# A nanobody against 7,8-dihydroneopterin aldolase

The nanobody covers a surface of 7,8-dihydroneopterin aldolase made of one face of a helix, a neighboring strand and the C-terminal tail. All structures and binding outcomes here are computed predictions rather than measurements.

Target sequence: MEIRVEGLEIYAHHGATAEERATGGRYVLDVVLFVSACRAGETDALADTIDYGAVVGRVVEVVRGDSYRLLERLATVVAEDLLARFPVDRVWVRVAKPQPPLDAVVAAAAVTVELTRPLT

Starting nanobody: QVQLVETGGGLVQAGGSLRLSCAASGSDIDLFASGWFRQAPGKEREFVATIFAFTKLSYYADSVKGRFTISRDNGKNMVYLQMHSLKPEDTAIYYCAAQELTIRSTGKSSNYWGQGTQVTVSS

Numbering runs sequentially along each chain and follows no antibody scheme. Initially, the binder's CDR2 lies along the target helix from R73 to A84, while CDR3 reaches strand residue V113. All three CDRs and framework residue F37 gather around the target's tail at P118 and L119. Each step mutates the baseline, meaning the best design so far.

## Step 1: F52N/Y59A

Problem: What happens when F52N/Y59A removes two aromatic rings from CDR2?

Solution: The variant is far less likely to bind, by the model, and is discarded. Binder F52 bridges the target's helix (E80, L83, A84) and P118, while binder Y59 meets R117 and T120 and hydrogen-bonds to the P118 backbone. The variant cannot be placed reliably, so lost packing is only a plausible cause.

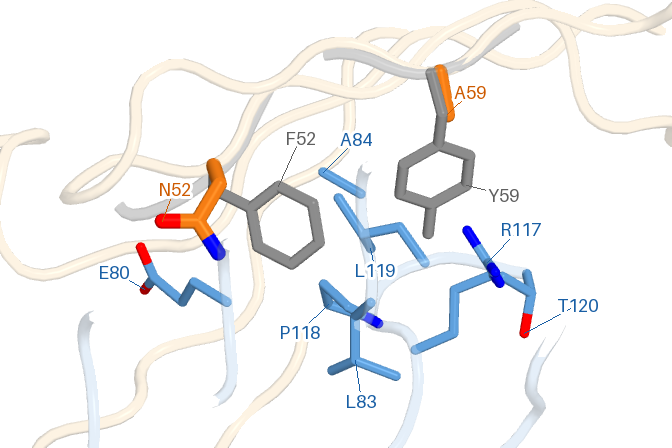
F52N/Y59A overlaid on the baseline pose near target E80, A84, R117 and P118, with old side chains gray, new ones orange and target residues blue. Only one of the repeated predictions is pictured each time, with dashes for its possible hydrogen bonds; only those that persist from model to model count as bonds in the text.

## Step 2: S34G/T55V

Problem: How does S34G/T55V, which removes two hydroxyls, affect the design?

Solution: It is predicted to weaken binding greatly, so the baseline stays. Binder S34 only grazes target L119, but binder T55 rests against V77 and hydrogen-bonds to E80 through both backbone and side chain. Valine cannot make the side-chain bond, which may matter, though no dependable pose emerges.

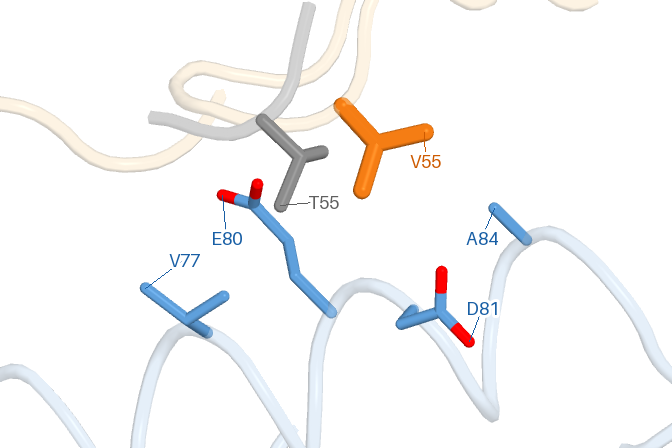
T55V beside target V77, E80, D81 and A84.

## Step 3: S34F/F52L

Problem: What follows when S34F/F52L adds a ring to CDR1 and takes one from CDR2?

Solution: Predicted binding strengthens greatly, and this becomes the baseline. Binder F34 skims target L119, as serine does. Binder L52 gives up target L83 but keeps E80, A84 and P118.

Nearby, the binder's A53 backbone gains a hydrogen bond to target E80. Binder Y59 reaches A84 and trades its bond to the P118 backbone for one to R117, while binder T50 loses its hold on L119. The smaller leucine may let CDR2 settle against the helix, but neither mutation is tested alone.

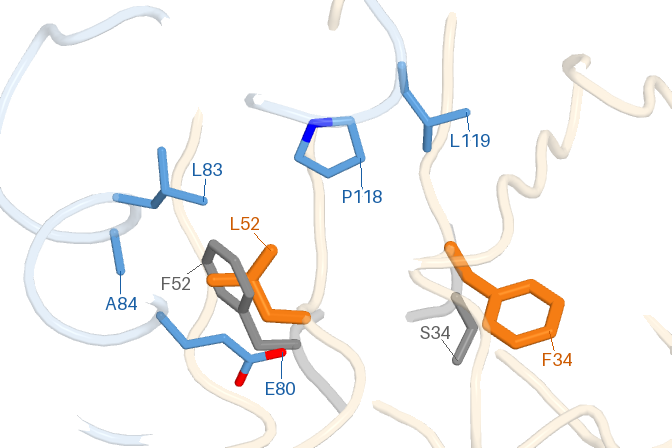
S34F/F52L with target E80, L83, A84, P118 and L119.

## Step 4: F34D/G35L/L101A

Problem: How does the design respond to F34D/G35L/L101A in CDR1 and CDR3?

Solution: The model finds binding far less likely, and the mutations are dropped. In the baseline, binder F34 and G35 lie at the edge of target L119, and binder L101 leans on P118. With no trustworthy pose, a buried charge, crowding and lost packing all remain possible causes.

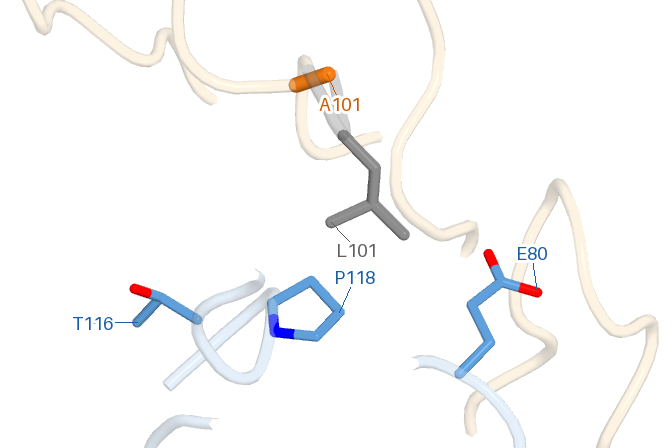
L101A overlaid on the baseline pose near target E80, T116 and P118.

## Step 5: T50G/L52R/Y59Q

Problem: What does T50G/L52R/Y59Q do, bringing a positive charge into CDR2?

Solution: It sharply weakens predicted binding and is not kept. Binder T50 has little target contact, but L52 sits among target E80, A84 and P118, and binder Y59 engages A84 and R117. Although arginine could pair with E80, it may suit the nonpolar alanine and proline poorly. The variant's placement is too uncertain to tell.

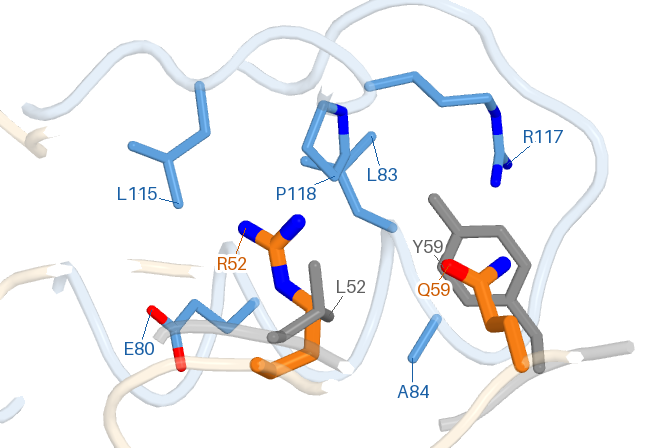
L52R/Y59Q with target E80, A84, R117 and P118.

## Step 6: A33P/L57A

Problem: Where does A33P/L57A leave the design?

Solution: It is much less likely to bind, by the model, and the baseline holds. Binder A33 touches target P118, and binder L57 covers D81 and A84. Proline may distort CDR1, and alanine may fall short of the helix, but there is no reliable pose to check.

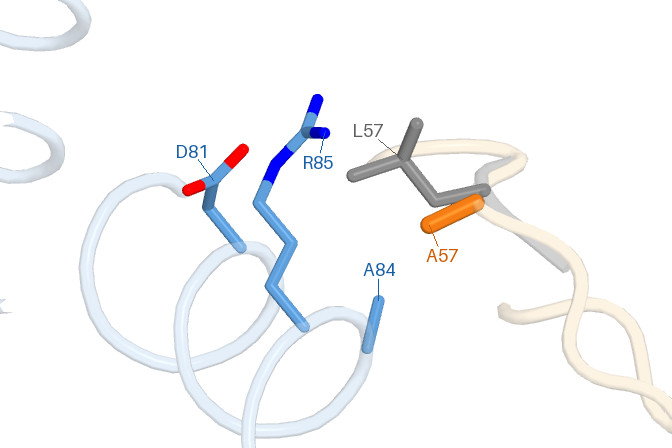
L57A overlaid on the baseline pose near target D81, A84 and R85.

## Step 7: N111I

Problem: What comes of N111I, exchanging an amide for a hydrocarbon in CDR3?

Solution: This mutation is predicted to strengthen binding and joins the baseline. Asparagine hardly reaches target L119, whereas isoleucine nestles against it, probably helping to shield the leucine from water. Elsewhere, the binder's F54 backbone gains a hydrogen bond to target R73, and binder Q99 loses its packing against P118.

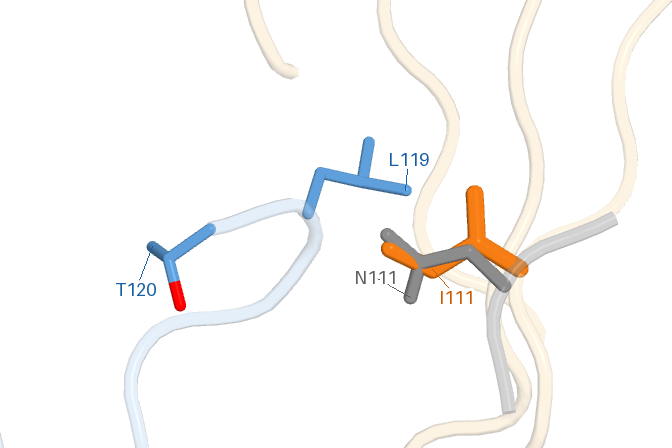
N111I beside target L119 and T120.

## Step 8: K56S/L101V/K108R

Problem: How does K56S/L101V/K108R fare, replacing two lysines and shortening a leucine?

Solution: Binding becomes more likely, by the model, and all three carry forward. Binder R108 keeps lysine's contact with target T116 and hydrogen bond to T120, and adds a bond to the R117 backbone. Binder positions 56 and 101 remain peripheral, and F54 loses its packing against target R73. Arginine's branched head can bond in several directions, which may help, but its contribution is not isolated.

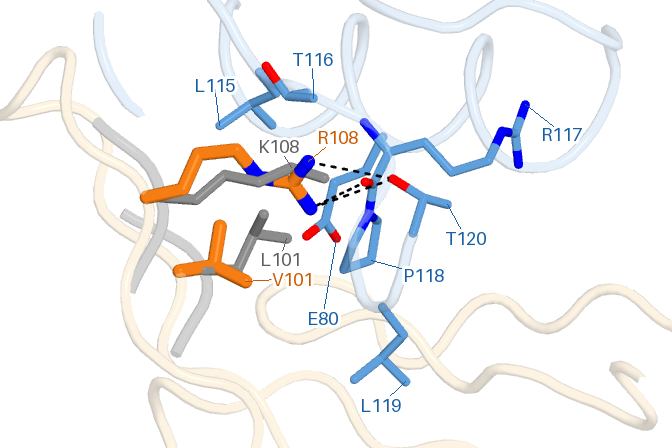
L101V/K108R with target E80 and L115 through T120.

## Step 9: F34V/Y59T

Problem: What if F34V/Y59T replaces two rings with short, branched side chains?

Solution: Predicted binding falls steeply, so the baseline remains. Binder position 34 stays marginal to target L119. Binder T59, however, loses tyrosine's packing and hydrogen bond with target R117 and scarcely reaches A84. Threonine is probably too short to span helix and tail, though F34V may contribute.

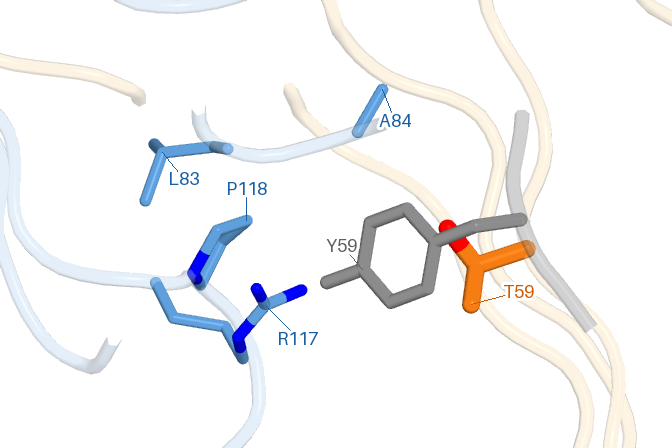
Y59T with target L83, A84, R117 and P118.

## Step 10: Q99E/I111V

Problem: What is the effect of Q99E/I111V in CDR3?

Solution: The variant is about as likely to bind, by the model, and is not adopted. Binder E99 retains glutamine's packing and hydrogen bond with target L119 and adds contact with P118. Binder V111 still meets L119, although binder A97 no longer does. A smaller hydrophobic residue seems adequate at 111.

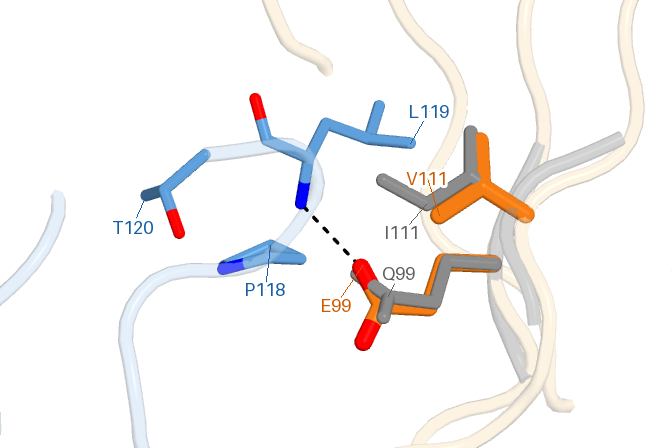
Q99E/I111V beside target P118, L119 and T120.

## Step 11: I103L/R108P

Problem: How does I103L/R108P play out along the target's strand and tail?

Solution: Predicted binding is essentially unchanged, and the baseline stays. Binder residue 103 moves from target V113 to L115, while binder P108 loses arginine's contacts with T116, R117 and T120. The contacts do not explain this tolerance: perhaps leucine compensates, or arginine's bonds are worth less than they appear.

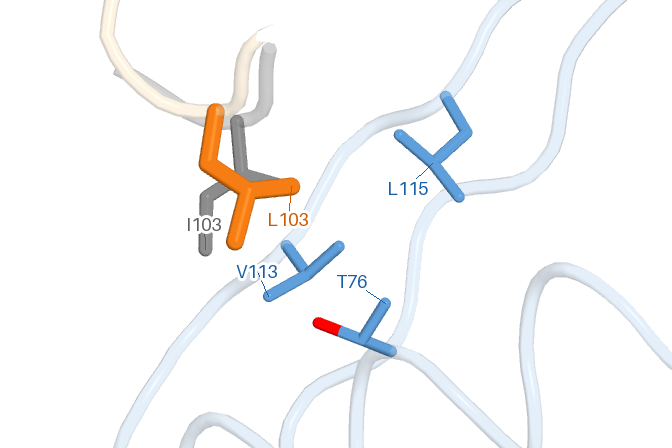
I103L with target T76, V113 and L115.

## Step 12: F34M

Problem: What changes when F34M swaps a ring for a flexible chain?

Solution: The model rates binding about equally likely, so F34 stays. Both side chains merely brush target L119, suggesting that the interface does not need a ring here.

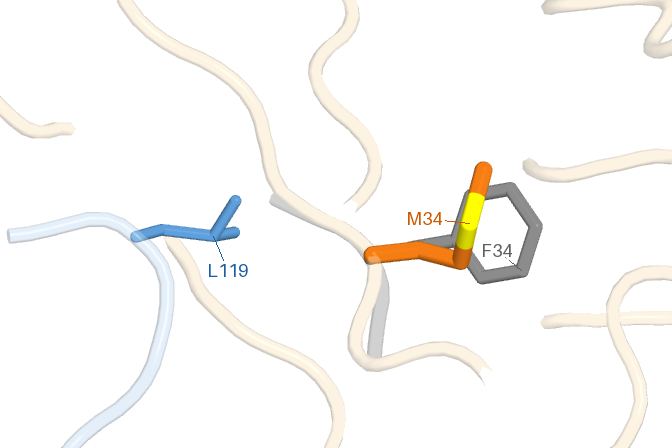
F34M near target L119.

## Step 13: A53G/A97R

Problem: What results when A53G/A97R shrinks one alanine and enlarges another?

Solution: The pair is predicted to weaken binding severely and is rejected. Binder G53 keeps the backbone bond to target E80. Binder R97 replaces alanine's packing against target L119 with a hydrogen bond to its backbone. The pose shifts, with binder F37 moving from L119 to T120 and binder L52 leaving A84. Arginine may crowd the tail out of place, and glycine may also loosen CDR2.

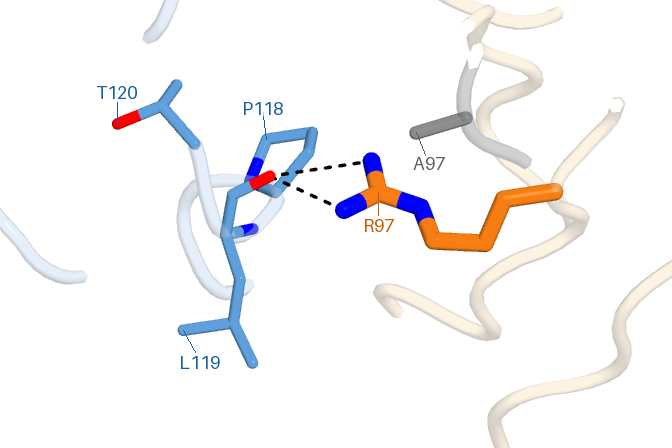
A97R with target P118, L119 and T120.

## Step 14: T55V

Problem: What does T55V do on its own?

Solution: It makes binding far less likely, by the model, and threonine stays. Valine preserves the backbone bond and packing with target E80 but loses the side-chain bond and the V77 contact. Binder Y59 also loses its A84 contact and its bond to R117. Since valine and threonine are so similar in shape, the hydroxyl appears to be what matters.

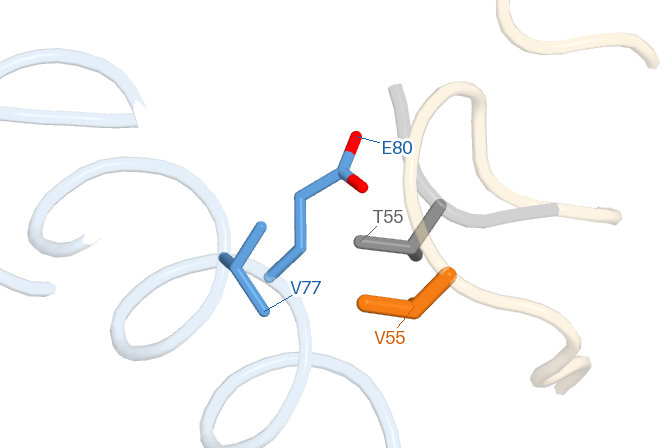
T55V beside target V77 and E80.

## Step 15: L52T/S56G/S58P

Problem: How does CDR2 take L52T/S56G/S58P?

Solution: Predicted binding is much weaker, and the baseline stands. Binder T52 keeps target E80 but loses A84 and P118, and binder Y59 loses its A84 contact and R117 bond. Binder positions 56 and 58 have little target contact before or after. The missing hydrophobic bridge is a likely cause, though glycine and proline could also disturb the backbone.

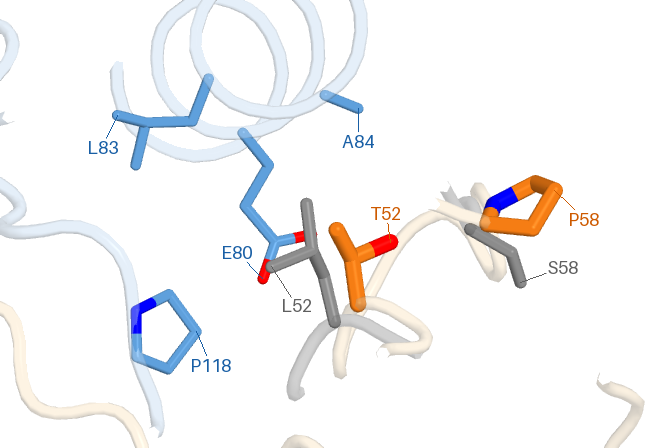
L52T/S58P with target E80, L83, A84 and P118.

## The resulting design

The best design carries S34F/F52L/K56S/L101V/K108R/N111I, from steps 3, 7 and 8. By the model, it is far more likely to bind than the start, and its interface is predicted with confidence.

Final sequence: QVQLVETGGGLVQAGGSLRLSCAASGSDIDLFAFGWFRQAPGKEREFVATILAFTSLSYYADSVKGRFTISRDNGKNMVYLQMHSLKPEDTAIYYCAAQEVTIRSTGRSSIYWGQGTQVTVSS

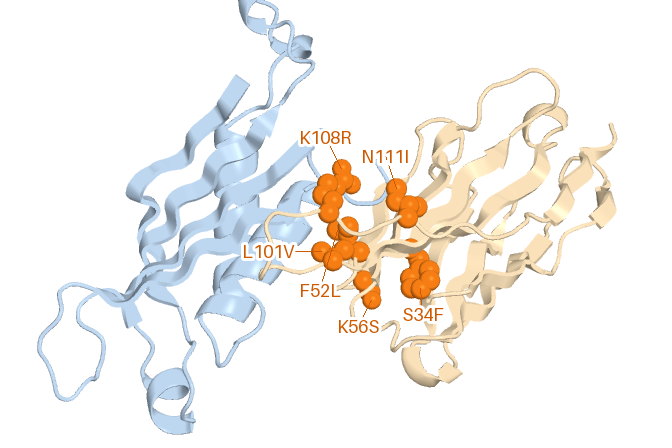
The final complex, with the target pale blue, the binder pale orange and side chains that differ from the start as orange spheres.

## What this target wants

Along the helix, the predictions favor hydrogen bonds to target E80 from the binder's backbone at 53 to 55 and from the T55 hydroxyl. They also favor bridges from helix to tail: leucine at binder 52 between target A84 and P118, and tyrosine at binder 59 between A84 and R117. The evidence for both comes from combined mutations.

At the tail, they favor enclosing target L119 with binder F37, a small A97, glutamine or glutamate at 99, and isoleucine or valine at 111. Binder positions 34, 103 and 108 allow some variation. The predictions argue against removing the hydroxyl at 55 and, less directly, against polar residues at 52, smaller ones at 59, or a bulky charged residue at 97.